# Tuning a minibinder against a helix-turn-helix protein

The target is a helix-turn-helix type 11 domain-containing protein.

Target sequence: MAEKLTKDTLAAITQEVVKIEAMKGKERKRERRSWKLRNTTLLLKKYQMLREHCEGVIPKLTEYENSIFDPEELNLESLMKYKARTKEMLDYFDLMFSSYCQYCHNQGPMAERRFNIIRQLYVFENSNENKSKNDLAAFYNIDSRTVDRDIKKASEELSIFLFGIDSLDDLSHVLFLS

Starting binder: QSPFYPIIDIRLIVAIVVAHKLMIAILRRLRELRKKGKGDSPEAKTLRKILRFLYKIWRKLLDKFLREWKRFLRRS

This is the structural model for those sequences.
């Protein structure tokens, strides 16, 4: 019962976002889901480039309005123009990525594999830690189609963490964790 | 190669996310006020003060969390 509350809160946030999308029209629902996945994929693939772009940036309180990242207004051109905004977006990404890590750990070994695949492909600290899809297939003893399915599933799940919390009601479920 | 399990303070994550959502709501309201020519109104001035305090708190909490997260990623 108590263990279910912690997992249930993270799953409930995910389920509430899915419910909200279902209440929208079919075309708007499809457009929004596609937008979330497309931007998650973009952030994963561009993570290293964006980190280099904002390397050395120190957040400045006097520029806070231009620095605050709004997930609903994600735009690569804007990120390339405002290095402080890029830093805030990537720091927010790291927060959500870590939350996704905990979620995958709680789900079990298959989810942990999916997390570690996208981490090693896209979100690494050193270039020598980067692994190719072929490296990952060999390491986990799985075929390349399974690696591709893991990437897709992980990207879909991560997109809910990055873009799926739309209201304070979604967040209220998290406030009852302990 | 045993994975390390992060001990993530969920309450810290919640606080950071809630603060972030509040900052975005204030930012959106400030943008609406500017469109109406009320960017220097008493409401806008008050909202900017609130946003400044929230950003300082949010940045501090996020930096604390990210230091722990990066230590976790580097453990072997």

Every structure and outcome here comes from computation, and no affinity has been measured.

## The two helices

In the binder's second helix, Trp69 rests against target Ser98, Cys101 and Phe115. What does the mutation W69Y do?

Prediction: The mutant is expected to be a stronger binder and becomes the parent sequence. Tyr69 has no steady partner, but the binder repositions, bringing its Ile8 onto target Ser98 and its Ile16 onto target Tyr92. The gain may be indirect.

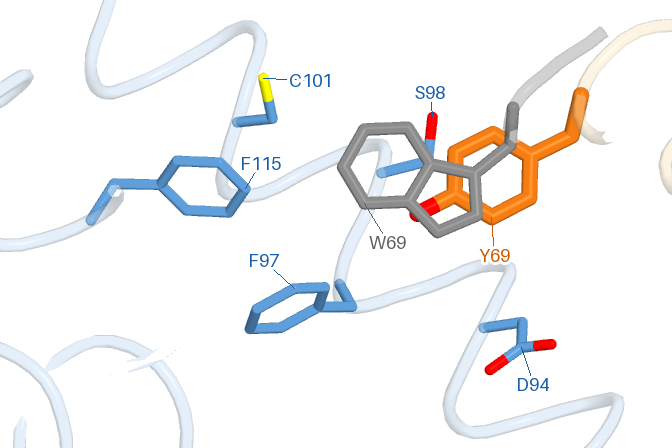
W69Y near target Ser98, Cys101 and Phe115, with the old side chain gray, the new one orange and target residues blue. These views use one predicted model apiece and draw its polar contacts as dashes; some don't hold up in repeat predictions, and the text doesn't count them.

Binder Tyr5, in the N-terminal loop, touches target Cys101 and His105 and hydrogen-bonds to Glu112. Binder Ile13, in the first helix, meets target Leu175, while Trp58, in the second, contacts target Phe69, Tyr92 and Glu88. How do Y5T, I13E and W58R fare together?

Prediction: Predicted affinity falls. The binder shifts, Thr5 disengages, Glu13 lies against target Leu95, and Arg58 forms a salt bridge with target Glu88. Lost aromatic packing or a charge beside leucine could be responsible.

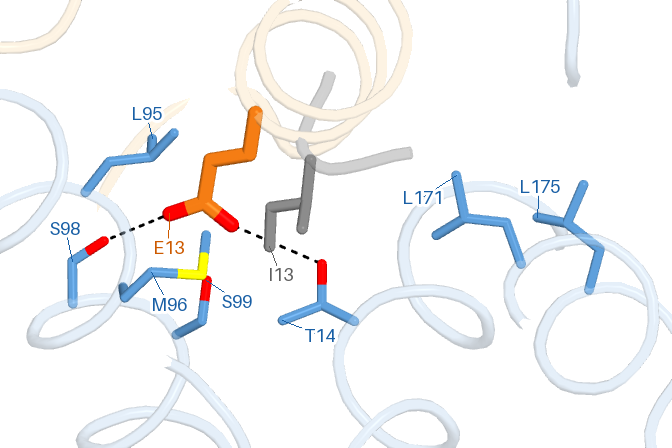
I13E among target Leu95, Met96 and Leu175.

From the first helix, binder His20 hydrogen-bonds to the backbone of target Phe69 and packs against that residue and Pro71. What follows from H20G alone?

Prediction: The mutant is far less likely to bind, by the model. Glycine keeps none of these contacts, which suggests that His20 anchors this target loop. Glycine may also loosen the helix.

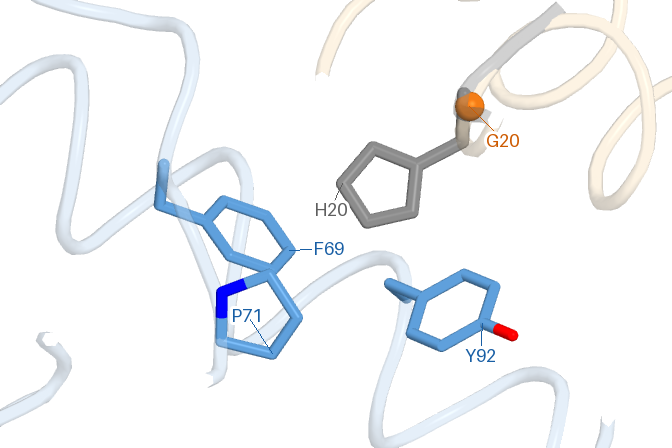
H20G beside target Phe69, Pro71 and Tyr92.

Binder Ile10 sits against target Leu175 and Phe176, and Val17 grazes target Tyr92, Met96 and Ile165. In the second helix, Thr46 brushes target Lys4. What about I10Y, V17L and T46N?

Prediction: This combination is far inferior by the score. Leu17 reaches target Leu95 and Met96, but Tyr10 and Asn46 find no lasting partners. Losing the greasy contact at binder position 10 is one plausible cause.

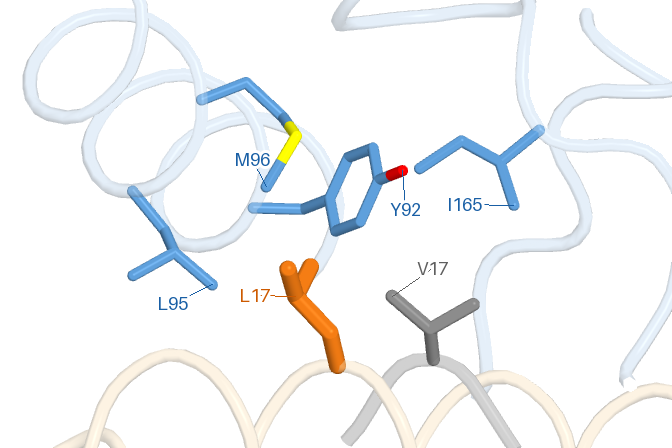
V17L with target Tyr92, Leu95, Met96 and Ile165.

Binder Tyr55, in the second helix, lies against target Leu61, Tyr64 and Ser67 and hydrogen-bonds to Glu88. What happens when Y55H accompanies T46S, at the position skimming target Lys4?

Prediction: Predicted affinity is essentially unchanged, and the parent sequence stays. Ser46 has no stable contact. His55 touches target Tyr64 and Ile68 and retains the Glu88 bond, so another polar ring seems adequate.

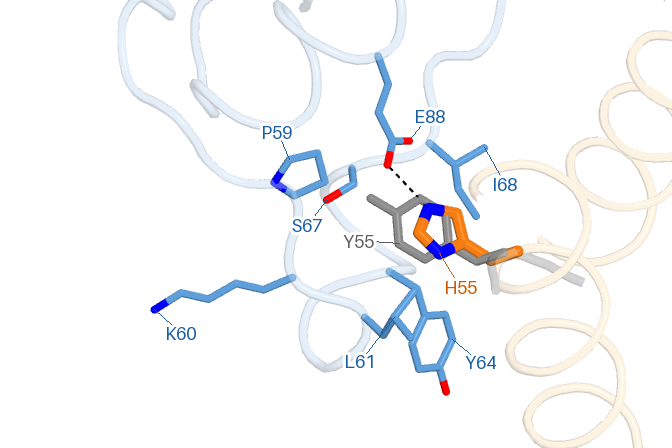
Y55H near target Leu61, Tyr64, Ile68 and Glu88.

Binder Tyr69 has no steady hold on the target in the parent sequence. Does Y69T make a difference?

Prediction: A weaker binder is expected. Thr69 just reaches target Ser98, while binder Ile8 and Ile16 lose their newly acquired contacts. Tyrosine beats both a larger and a smaller residue, for reasons its direct contacts leave unexplained.

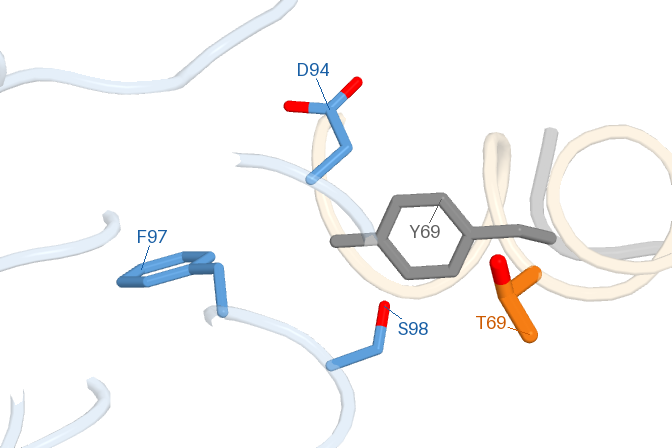
Y69T beside target Asp94, Phe97 and Ser98.

In the second helix, binder Ile50 nestles against the target's Leu5 and Ile13. How does I50A turn out?

Prediction: Predicted affinity falls sharply. Ala50 holds neither residue, probably because a methyl group is too short to cover this hydrophobic patch.

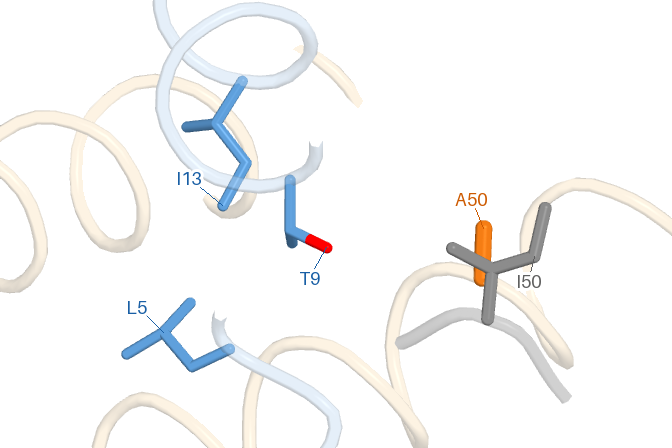
I50A facing target Leu5, Thr9 and Ile13.

## The N-terminal loop and the helix faces

Binder Tyr5 engages target Cys101, His105 and Glu112. In the second helix, Arg48 grazes target Tyr64 and Glu65, and Leu51 meets target Tyr64 and Ile68. What comes of Y5H, R48Q and L51F?

Prediction: The model rates this mutant much less likely to bind. His5 and Gln48 lose touch, and Phe51 lies against target Leu61 and Ile68. The vanished tyrosine contacts may matter, though no mutation is tested alone.

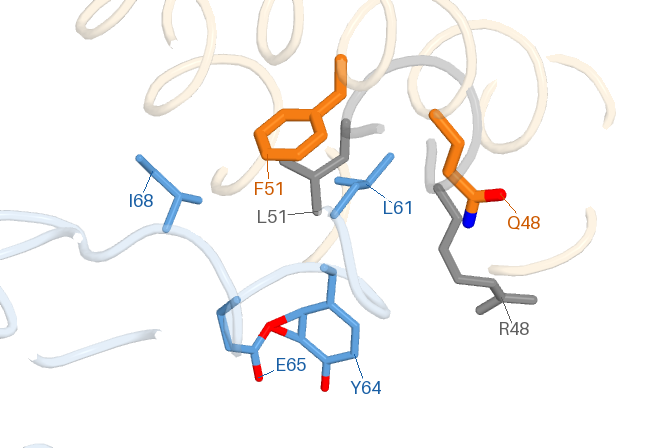
L51F and R48Q near target Leu61, Tyr64, Glu65 and Ile68.

Neither Phe4 nor Ile7 in the binder's loop contacts the target consistently. What is the effect of F4Y with I7P?

Prediction: The pair is superior by the score and is carried forward. Tyr4 has no firm partner, Pro7 brushes target Gln102, and binder Ile8 adds target Ser99. Proline might stiffen the loop usefully, but these few contacts hardly explain the gain.

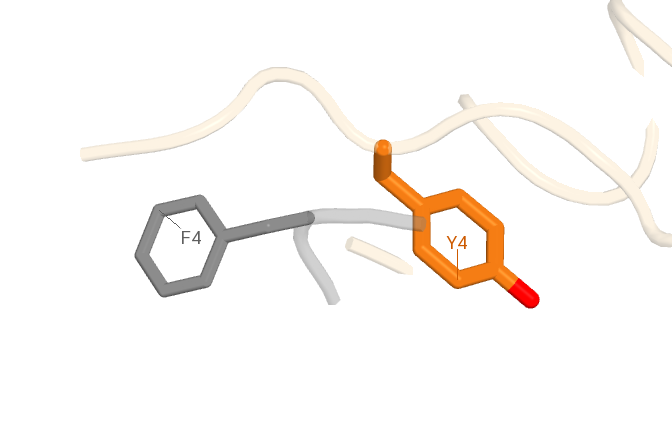
F4Y, with no target residue near enough to draw.

Along the binder's first helix, Ile13 meets target Leu175, Ile16 covers target Tyr92 and Leu95, and Lys21 touches target Asp166 and hydrogen-bonds to the Ile165 backbone. How do I13V, I16T and K21R compare?

Prediction: Predicted affinity rises, making this the new parent sequence. Val13 settles on target Met96, Thr16 keeps both partners, and Arg21 only skims its own. The binder shifts, and its Val14 gains target Leu175. Smaller branched side chains may seat the helix better, although the credit cannot be divided.

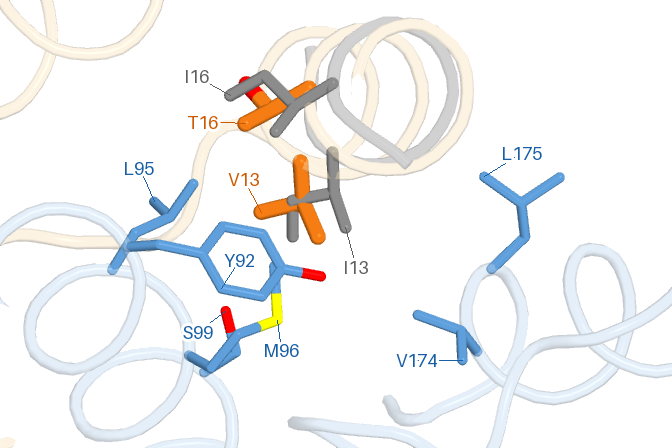
I13V and I16T near target Tyr92, Leu95, Met96 and Leu175.

Farther along that helix, binder Leu27 grazes target Glu65 and Ile68, and Arg31 forms salt bridges with target Asp70 and Glu73. What if L27Q and R31A join L51F, opposite target Tyr64 and Ile68?

Prediction: This mutant is expected to be a weaker binder. In a shifted arrangement, Gln27 hydrogen-bonds to the target Tyr64 backbone and Phe51 contacts target Leu61, Tyr64 and Glu65. These apparently cannot offset the salt bridges that Ala31 gives up, though phenylalanine may itself fit poorly.

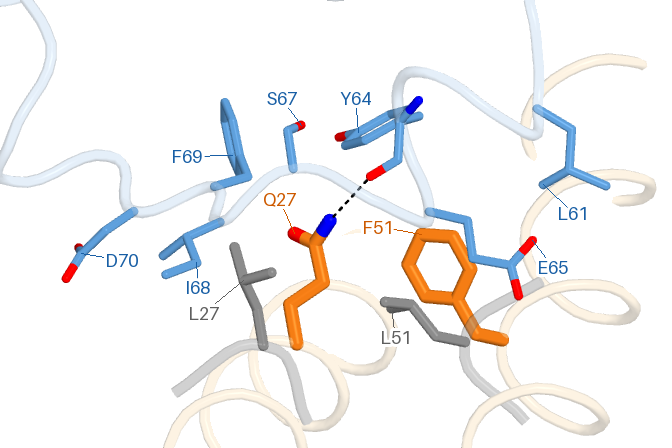
L51F and L27Q beside target Leu61, Tyr64, Glu65 and Ile68.

## Aromatic contacts and their neighbours

Binder Tyr5 now rests among target Phe97, Ser98, Cys101 and Phe115, while Arg52, in the second helix, leans on target Leu61 and Tyr64. Where do Y5E and R52N lead?

Prediction: Predicted affinity falls steeply. The binder moves, Glu5 detaches, and Asn52 keeps only target Tyr64. A carboxylate probably suits Tyr5's largely nonpolar site badly, though the shorter residue at binder position 52 may contribute.

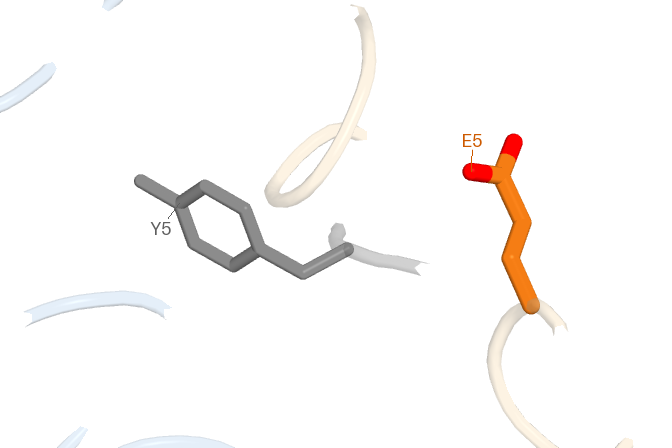
Y5E, with the old binder superimposed on the new pose and no target residue close enough to draw.

Binder Tyr4 now hydrogen-bonds to target Arg119. Binder Trp58 packs against target Phe69 and Tyr92 and hydrogen-bonds to Glu88. What do Y4F and W58Y do?

Prediction: By the score, the result is inferior. The binder shifts, Phe4 releases target Arg119, and Tyr58 retains only target Tyr92. Both rings remain aromatic, so the two lost hydrogen bonds are plausible causes, along with reduced packing.

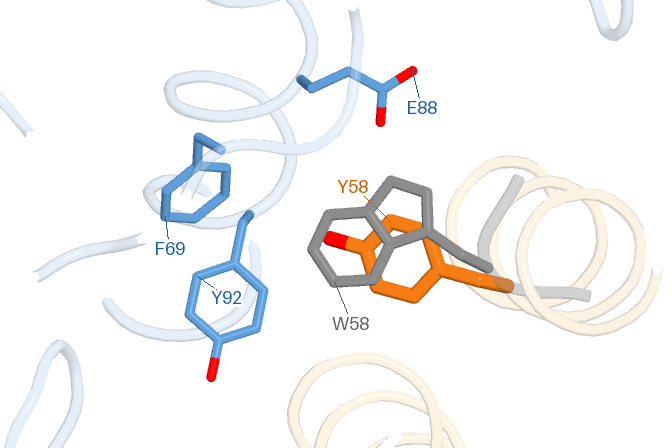
W58Y near target Phe69, Glu88 and Tyr92.

In the binder's loop, Ile8 touches target Ser98, Ser99 and Gln102, whereas Ala19 in the first helix has no regular partner. How do I8Y and A19L perform?

Prediction: The mutant is about as likely to bind, by the model, and is not kept. Tyr8 trades target Ser98 for a hydrogen bond to the target Leu175 backbone, and Leu19 stays unengaged. Both sites seem to tolerate extra bulk.

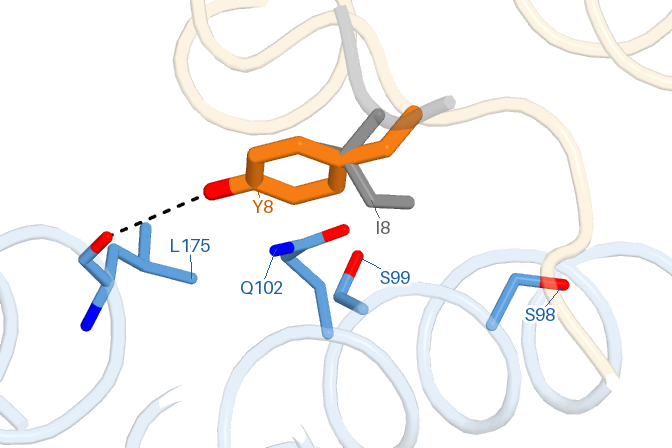
I8Y with target Ser98, Ser99, Gln102 and Leu175.

Binder Tyr4 and Tyr55 hydrogen-bond to target Arg119 and Glu88 respectively, and Phe65, in the second helix, covers target Asp94, Leu95 and Ser98. What results from Y4F, Y55F and F65L?

Prediction: A much weaker binder is expected. Both hydrogen bonds disappear as the binder shifts. Phe55 contacts target Pro59, Lys60, Leu61 and Tyr64, and Leu65 keeps only target Leu95. Since histidine was tolerated at binder position 55, bonding to Glu88 may matter there, though the three effects are entangled.

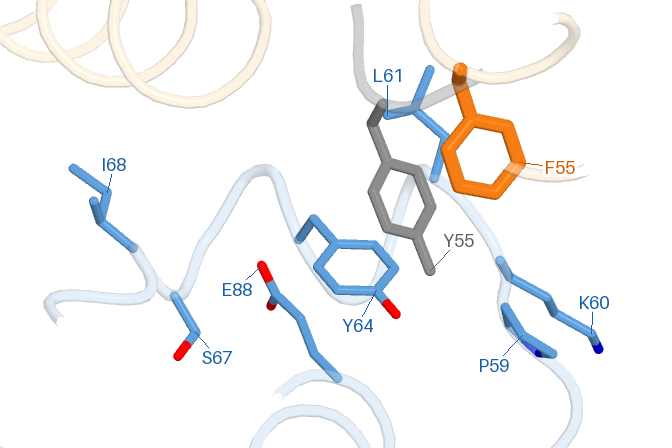
Y55F beside target Pro59, Leu61, Tyr64 and Glu88.

## The interface as a whole

The best design carries F4Y, I7P, I13V, I16T, K21R and W69Y, and is expected to be a far stronger binder than the starting sequence.

Final binder: QSPYYPPIDIRLVVATVVAHRLMIAILRRLRELRKKGKGDSPEAKTLRKILRFLYKIWRKLLDKFLREYKRFLRRS

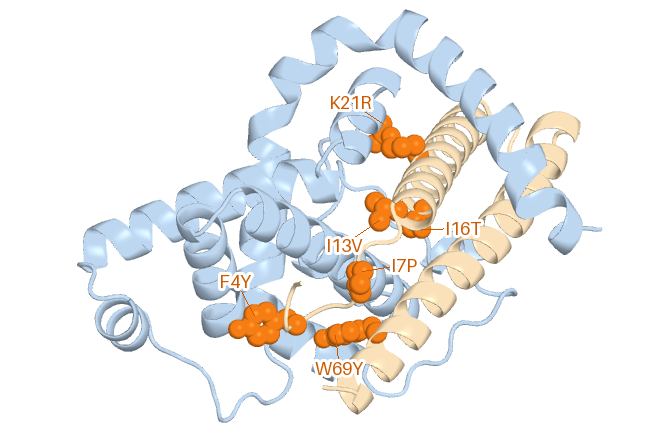
The final complex, with the target pale blue, the binder pale orange and side chains that differ from the start as orange spheres.

Single mutations give the clearest lessons. The predictions favor binder His20 against the target's Phe69 loop, a sizeable hydrophobic residue at binder position 50, and Tyr69, which in the final model hydrogen-bonds to target Glu125.

Combined mutations point more tentatively to binder Tyr4 at target Arg119, Tyr5 by target Phe97 and Phe115, and hydrogen-bonding rings at binder positions 55 and 58 for target Glu88. They also favor binder Arg31 opposite target Asp70 and Glu73, and compact branched residues at binder positions 10, 13, 16 and 17, along the target's hydrophobic surface around Leu95, Met96 and Leu175.

The predictions discourage truncating binder His20 or Ile50, putting charges on greasy patches, and giving up the aromatic hydrogen bonds.